Client: The target is a HicB-like antitoxin from Rhodospirillales, or possibly one domain of it. What is the site like?

Consultant: It spans a helical face, neighboring strands and loops. All structures here are modeled, and every verdict on binding is computed from them rather than measured.

Client: Here is the target: MNASAYPVIVRPLPPEQGVGYVAEVPDLPGCTAGGATPADASTAALDAIAAWIENARRTGEPVPPPSERLREVTQ

And the starting antibody Fv: VH: EVQLQQSGAELVKPGASVKLSCTASGFTSDDFFIHWVKQRPEQGLEWIGRILFETGKTKYDPKFQGKATITADTSSNAAYLQLSSLTSEDTAVYFCARLSEYTTYWGQGTLVTVSS VL: DIVLTQSPASLAVSLGQRATISCRASESLPVISPFYFHWYQQKPGQPPKLLIYRGSELDSGIPTRFSGSGSRTDFTLTINPVEADDVATYYCQQGLFPPVAFGGGTKLEIK

Modelled complex:
């Protein structure tokens, strides 16, 4: 699987946590990255996705596919 | 096996430039950062910057902007660190590294000695 | 920019005793993500060796006498019991937000 195929959500940190942006990857639980700008966070997300997948394979866990495949939507 | 292999030691004169290499093997994709880290003799670790291997996008610590240039070549699986206008303050071991959330991989380091 | 301050700068510990190394971040690390917060051991002439990742997880092959704890601004590496092979310099590192920061290091010696 290619890291760029995963949807990434970039949002600012909550005000109480400082200035910056966090990238989250909904299809990969716990996969996050950060940066001073939205572009920096998006770039860091590619590395974070690659690392998540490497770790999942090293530990024998399945790699969820990118959500562009629509099987079910609840709510 | 994941490996980062660095080029050999450099002995250079003040004012010159040097280009160090870091060859990556055993990685399963090109969507990863290669980081460069400086360590002066008997001193701590200083982050220089990073490059996303696939895209060539870089980020630097501000104190190394103008000093360091990081590039990558996916066809040779190598990242490079160029240091310009060398001074004695640049005498150090330079590491390349993959610094992920789950594990890290480090090259063996390249000693650069700046001597007149 | 996040600055990591390690203490102490050097530490002498008897074999079999507990060593405690502290790392304080200048800004609270976000609670909403696992941290690129690591502890390394470095011996002369070698690259850093990962001991603890994500603040508290042991890297493969690292003895359980090493442990990491803490969150937000205050992190601790504990070595208990200290053995002769533990003579080295120890570094903390955060990497979520560039610039990536390393602590100044703690040199551990046996007394």
């Amino acid at each position: 699987m290619n890291a760029s195929a995963y949807p990434v959500i970039v949002r600012p940190l909550p005000p109480e946590q400082g200035v910056g942006y966090v990238a989250e990857v909904p299809d990969l639980p716990g996969c996050t990255a950060g940066g001073a700008t939205p572009a920096d966070a998006s770039t860091a997300a590619l590395d974070a996705i690659a690392a998540w997948i490497e770790n999942a394979r090293r530990t024998g866990e399945p790699v969820p596919p990118p959500s562009e495949r629509l099987r079910e939507v609840t709510q | 096996e994941v490996q980062l292999q660095q080029s050999g030691a450099e002995l250079v004169k003040p004012g010159a430039s040097v280009k160090l290499s870091c060859t990556a093997s055993g990685f399963t994709s090109d969507d990863f950062f290669i980081h460069w880290v400086k360590q002066r003799p008997e001193q701590g670790l200083e982050w220089i910057g990073r490059i996303l291997f696939e895209t060539g996008k870089t980020k630097y610590d501000p104190k190394f902007q103008g000093k360091a240039t990081i590039t990558a070549d996916t066809s040779s699986n190598a990242a490079y660190l160029q240091l310009s206008s060398l001074t004695s303050e640049d005498t150090a071991v330079y590491f390349c590294a993959r610094l992920s959330e789950y594990t890290t991989y480090w090259g063996q380091g390249t000693l650069v000695t700046v001597s007149s | 920019d996040i600055v990591l301050t390690q203490s102490p700068a050097s530490l002498a510990v008897s074999l079999g005793q507990r060593a405690t190394i502290s790392c304080r971040a200048s800004e609270s690390l976000p609670v909403i993500s696992p941290f690129y917060f690591h502890w390394y051991q470095q011996k002369p002439g070698q690259p850093p060796k990962l001991l603890i990742y994500r603040g508290s997880e042991l890297d493969s092959g690292i003895p359980t006498r090493f442990s990491g704890s803490g969150s937000r601004t205050d992190f601790t590496l504990t070595i208990n019991p200290v053995e002769a092979d533990d003579v080295a310099t120890y570094y903390c590192q955060q990497g979520l937000f560039p610039p990536v920061a390393f602590g100044g290091g703690t040199k551990l010696e046996i007394k």

Consultant: Numbering runs sequentially along each chain. Antibody residues carry VH or VL, and all others belong to the target. The starting Fv is our working design until a mutant outranks it.

Client: If we swap in VH R98->Y, does the predicted hold on the target change?

Consultant: Yes, it loses much of its predicted hold. VH R98, in CDR-H3, forms salt bridges with D47 and E54 on the helix. With tyrosine, the model finds no reliable pose, which suggests this acidic patch needs the positive charge.

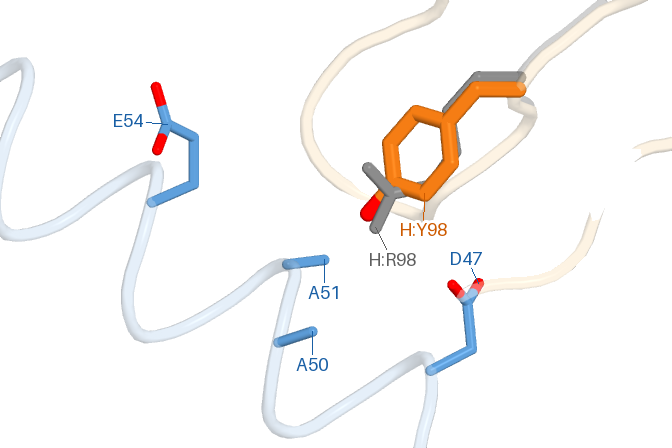
VH R98->Y near target D47, A50, A51 and E54, with the old side chain gray, the new one orange and target residues blue. The close-ups each come from a single predicted structure, whose polar contacts are dashed; the text counts only contacts that most of the models share.

Client: Suppose VH D31->K, VL I32->M and VL F97->Y were present. Would the model call this a poorer binder?

Consultant: Yes, a far poorer one in the prediction. VH K31 loses the aspartate's hydrogen bond to the A3 backbone, VL M32 moves from V22 to Q17, and VL Y97 leaves L13, G34 and G35 for V19 and A36. The pose shifts, and no single replacement can be blamed.

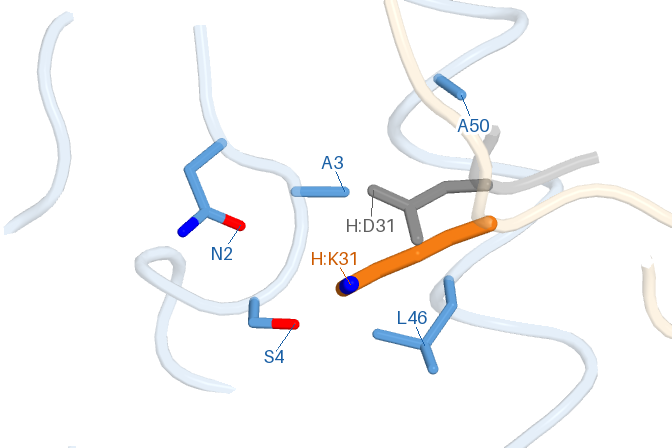
VH D31->K near target A3, S4 and L46.

Client: Are VH D31->L, VH S100->I and VL V31->S together expected to enhance or reduce affinity?

Consultant: They are expected to do neither. VH L31 still rests against A3 and L46, without the hydrogen bond. VH I100 adds packing with D47, A48 and A51, and VL S31 hydrogen-bonds to Q17. However, CDR-L3 lets go of A33 and L13, so gains and losses may cancel.

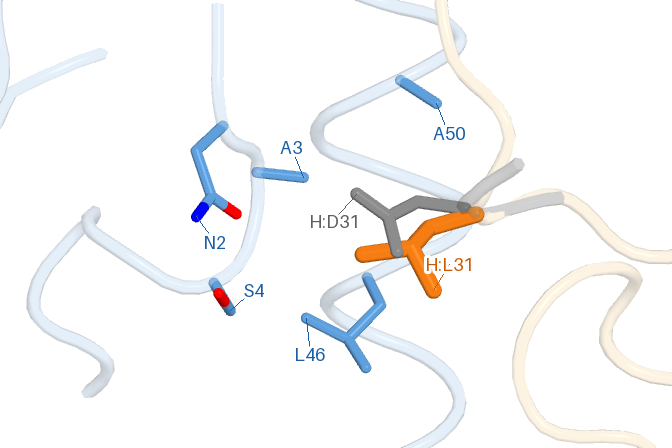
VH D31->L near target A3, S4 and L46.

Client: How would predicted binding shift with VH E101->Q?

Consultant: It would probably strengthen, making this mutant the working design. The CDR-H3 glutamate only grazes G30, while glutamine also brushes C31, T32 and A48, and VL I32 gains contact with T32. A neutral amide may be easier to bury here than a negative charge.

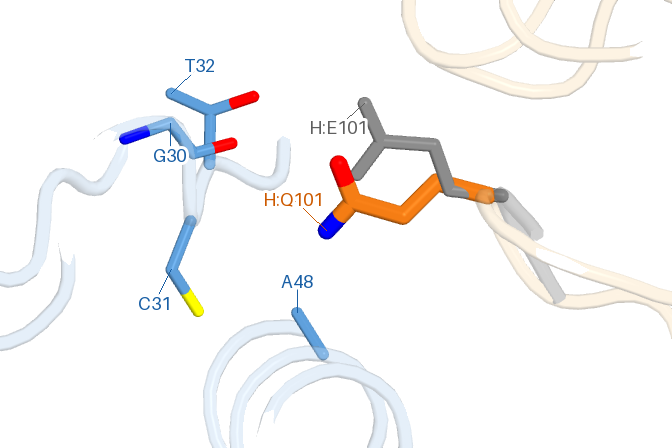
VH E101->Q near target G30, C31, T32 and A48.

Client: How should VH R98->H, VH Y102->S and VL P30->A rank against the working design?

Consultant: Far below it in predicted binding, with no dependable pose. They remove the arginine that pairs with D47 and E54, the ring lying against A51, W52 and N55, and the proline touching L13. Their separate costs are unknown.

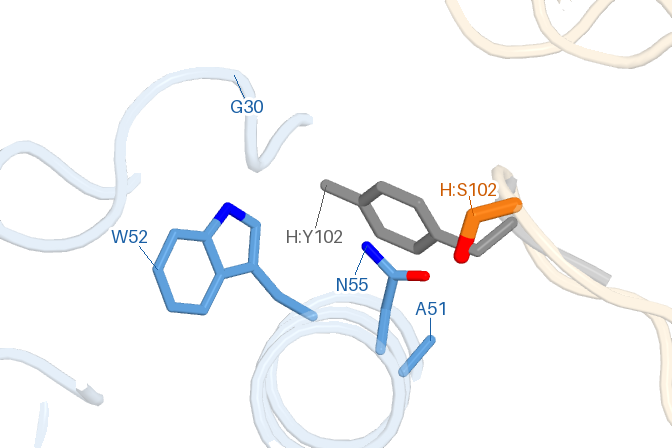
VH Y102->S, overlaid on the working design's pose, near target A51, W52 and N55.

Client: With VH L52->Y, VH K59->R and VH Y102->A, does the modeled grip differ?

Consultant: Yes, it is predicted to loosen greatly. In CDR-H2, VH Y52 still meets T43 and L46, and VH R59 keeps the salt bridge to D40. But VH A102 no longer reaches A51, W52 or N55, and the pose shifts. The missing ring is a plausible cause, though it isn't isolated.

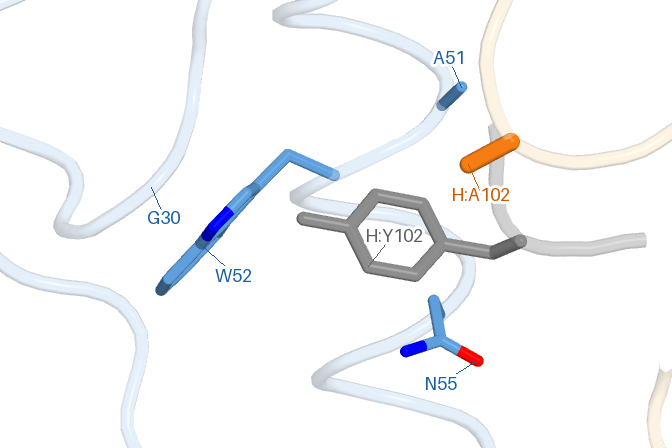
VH Y102->A near target A51, W52 and N55.

Client: Suppose we had VH Y102->V, VL Y53->D and VL F97->Q. Would predicted binding suffer?

Consultant: Yes, it is expected to be much poorer. VH V102 retains only N55, VL Q97 retains only G35, and the framework replacement loses a faint touch on R58. Giving up aromatic cover on both the helix and the strand probably contributes.

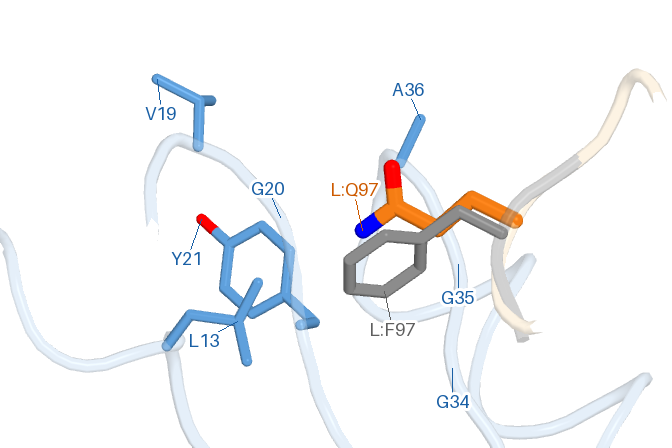
VL F97->Q near target L13, G34 and G35.

Client: Should VH F33->L, VH Q101->L and VL L96->Y be affinity-enhancing or affinity-reducing in the model?

Consultant: They are expected to be strongly reducing. In CDR-H1, VH L33 keeps D47 but loses T43 and A44, which the broader ring covers. VH L101 only skims T32, VL Y96 loses A33, and VL Y36 drops its hydrogen bond to the T32 backbone. Helix and strand contacts thin together.

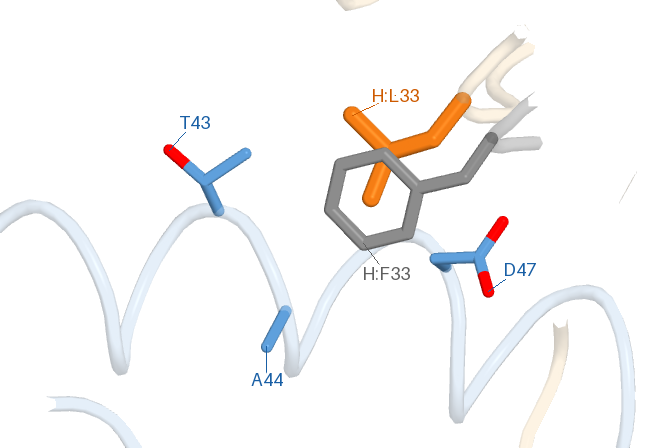
VH F33->L near target T43, A44 and D47.

Client: How would modeled binding move with VH L99->V, VH Y102->F and VL F35->Y?

Consultant: It would probably not move. VH F102 covers A51, W52 and N55 as tyrosine does, so the hydroxyl seems dispensable. VH position 99 stays at the edge of D47. VL Y35 adds T32 to its G30 contact, while VL I32 loses T32.

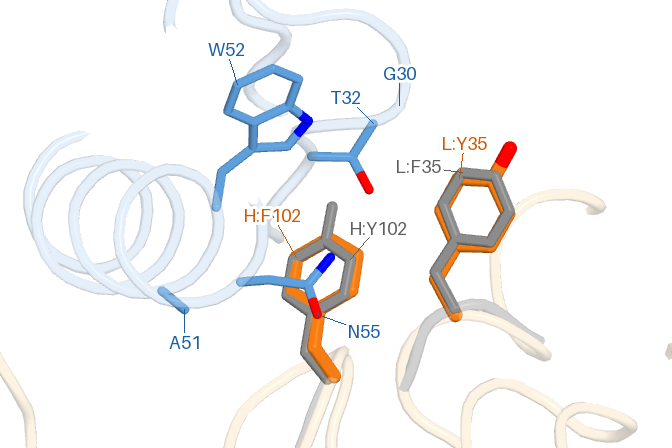
VH Y102->F and VL F35->Y near target G30, T32, A51, W52 and N55.

Client: Where should VL S28->N rank?

Consultant: Level with the working design in predicted binding. Either small polar side chain hardly reaches Q17 from this part of CDR-L1, so little changes.

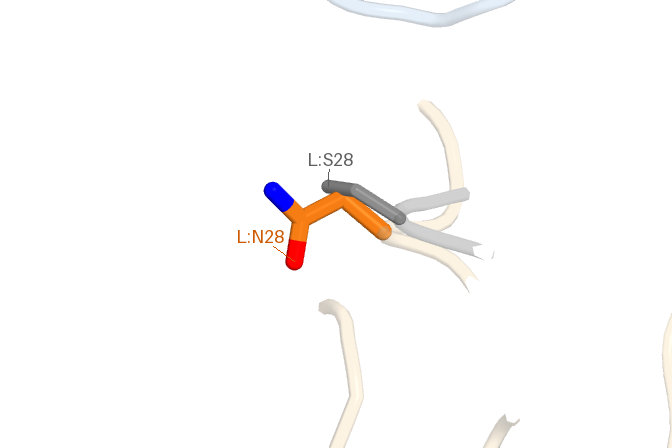
VL S28->N, with no target residue close enough to be drawn.

Client: If we bring in VH D31->Y, VH Y102->F and VL F35->D, does the predicted hold change?

Consultant: Yes, it is predicted to hold on better, and this becomes the working design. VH Y31 keeps L46 but loses A3, and VH F102 preserves the helix packing. VL D35 exchanges packing against G30 for a hydrogen bond to T32. VH Q101 now hydrogen-bonds to the G30 and T32 backbone, and VH K57 to T43. This polar network may explain the gain, but the credit can't be divided.

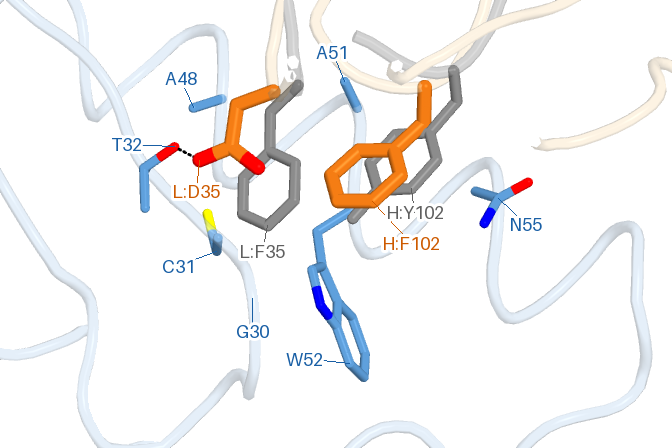
VH Y102->F and VL F35->D near target G30, T32, A51, W52 and N55.

Client: Suppose VH F27->Y, VH F53->P and VH E54->A were added. Would the model see a poorer binder?

Consultant: No, it predicts a better one, so we carry these forward. VH position 27 only grazes the target's E54, and the other two make no lasting contact before or after, so the effect looks indirect. VH Y31 gains A3 and a backbone hydrogen bond with D47, and VH F32 settles against A50. The gain comes even though VH R98 releases D47 and VH K57 loses its bond to T43.

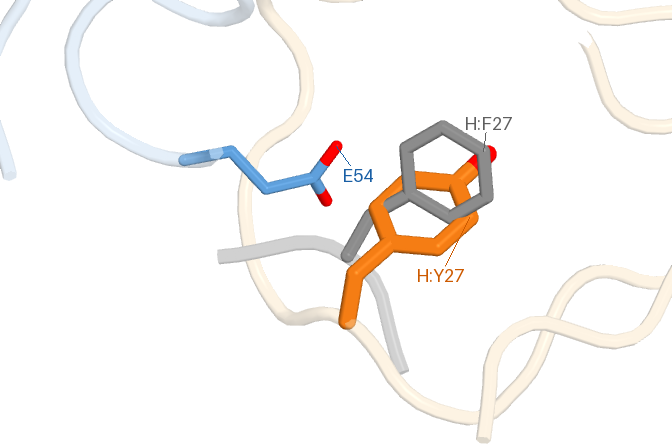
VH F27->Y near target E54.

Client: Is VH R50->A expected to raise or lower affinity?

Consultant: It is expected to lower it. The arginine only brushes A44, and alanine loses even that. Despite some new packing elsewhere, VH F33 loses A44, VH F102 loses W52, and VH Q101 loses its bond to G30. The long CDR-H2 side chain may brace nearby residues.

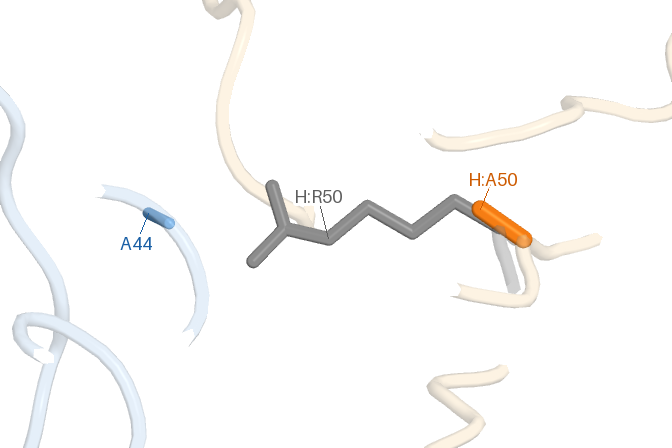
VH R50->A near target A44.

Client: How would predicted binding respond to VH R98->H, VL I32->P and VL D35->M?

Consultant: It would likely weaken sharply. Histidine, shorter and mostly uncharged, loses the salt bridge to E54. VL P32 leaves V22, and VL M35 lies against T32 without the hydrogen bond. Any of these could contribute.

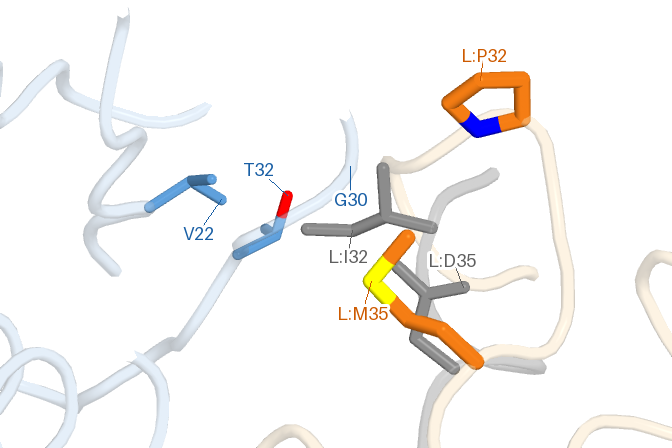
VL D35->M and VL I32->P near target V22, G30 and T32.

Client: How should VH Y31->F rank against the working design?

Consultant: About level in predicted binding. Both rings sit against A3 and L46, and the bond to D47 runs backbone to backbone, so the hydroxyl appears to add little. We keep tyrosine.

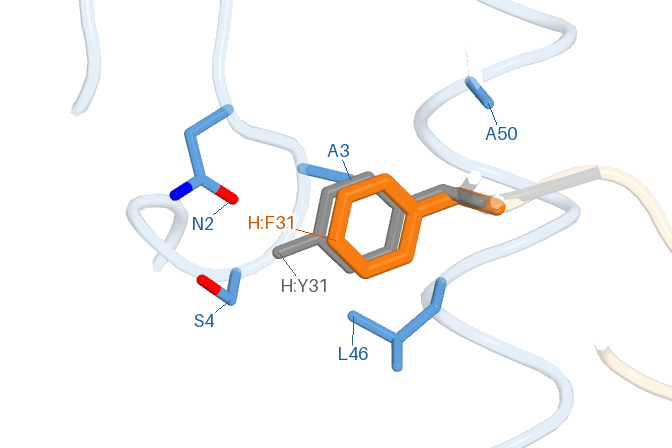
VH Y31->F near target A3, S4 and L46.

Client: If we swap in VH S100->V, does the modeled hold differ?

Consultant: Yes, it is predicted to slacken. Serine lightly touches D47 and A51. Valine presses against A51, but neighboring VH Q101 loses its bond to G30, perhaps because the loop is nudged. Bulk alone is an incomplete explanation, since isoleucine is tolerated in the earlier combination.

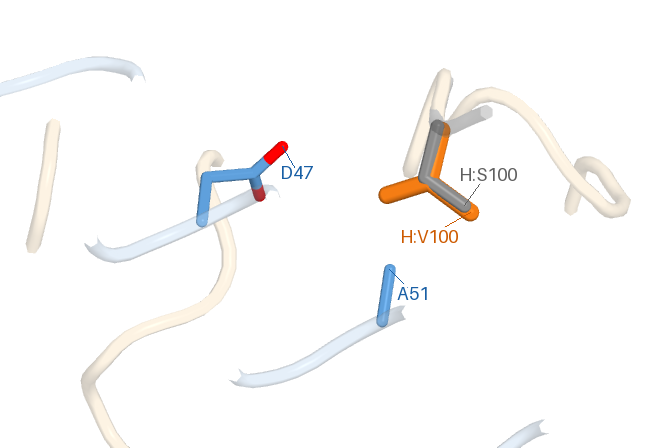
VH S100->V near target D47 and A51.

Client: Suppose VH Y27->N, VH S100->M and VL V31->Y were present. Would it be a poorer binder in the model?

Consultant: Yes, it is predicted to be poorer. VH N27 loses its light touch on E54, though VH Y105 gains a hydrogen bond there. VH M100 takes up A51 as VH F102 loses it, hinting at crowding. VL Y31 only skims L13 and Q17, whereas valine sits against Q17.

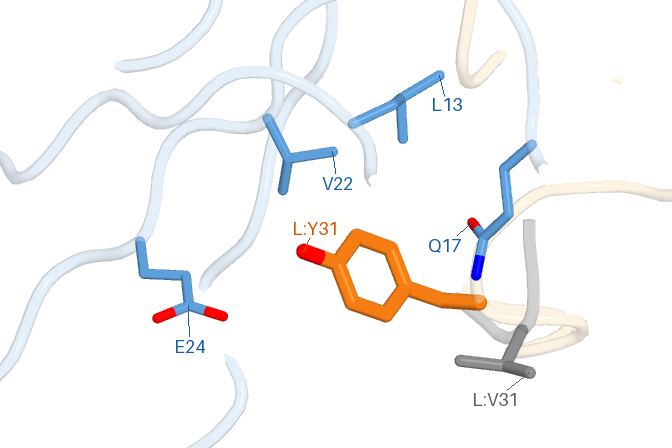
VL V31->Y near target L13, Q17 and V22.

Client: Which design comes out best overall?

Consultant: The one carrying VH F27->Y, VH D31->Y, VH F53->P, VH E54->A, VH E101->Q, VH Y102->F and VL F35->D. It is predicted to bind far better than the start, with a confidently modeled interface.

Its sequence is: VH: EVQLQQSGAELVKPGASVKLSCTASGYTSDYFFIHWVKQRPEQGLEWIGRILPATGKTKYDPKFQGKATITADTSSNAAYLQLSSLTSEDTAVYFCARLSQFTTYWGQGTLVTVSS VL: DIVLTQSPASLAVSLGQRATISCRASESLPVISPDYFHWYQQKPGQPPKLLIYRGSELDSGIPTRFSGSGSRTDFTLTINPVEADDVATYYCQQGLFPPVAFGGGTKLEIK

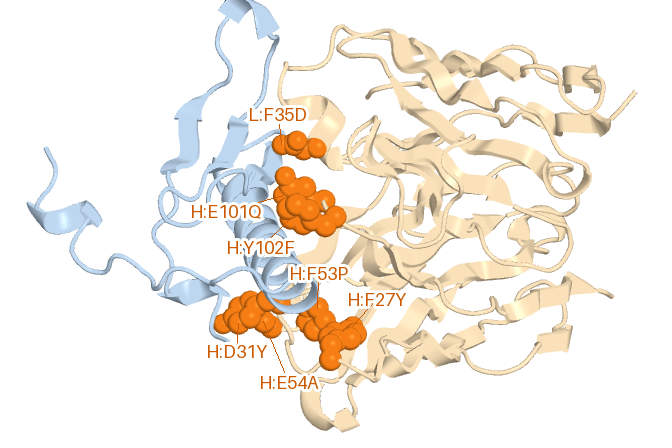
The whole final complex, with the target pale blue, the binder pale orange and side chains that differ from the start as orange spheres.

Client: What does this target want from a binder?

Consultant: Along the helix, the predictions favor positive charges facing acidic residues: VH R98 at E54 and VH K59 at D40. They also favor aromatic rings at VH 31, 32, 33 and 102, covering the stretch from T43 to N55. Tyrosine and phenylalanine both serve at VH 31 and 102.

Around G30 and T32, they favor hydrogen-bonding side chains, namely VH Q101, VL D35 and VL Y36. Nonpolar VL P30, I32, L96 and F97 cover L13, V22 and the strand from A33 to G35.

They argue against replacing VH R98, trimming VH R50, returning a negative charge to VH 101 or putting valine at VH 100. Small side chains at VH 102 also look risky, although that evidence comes only from combined replacements.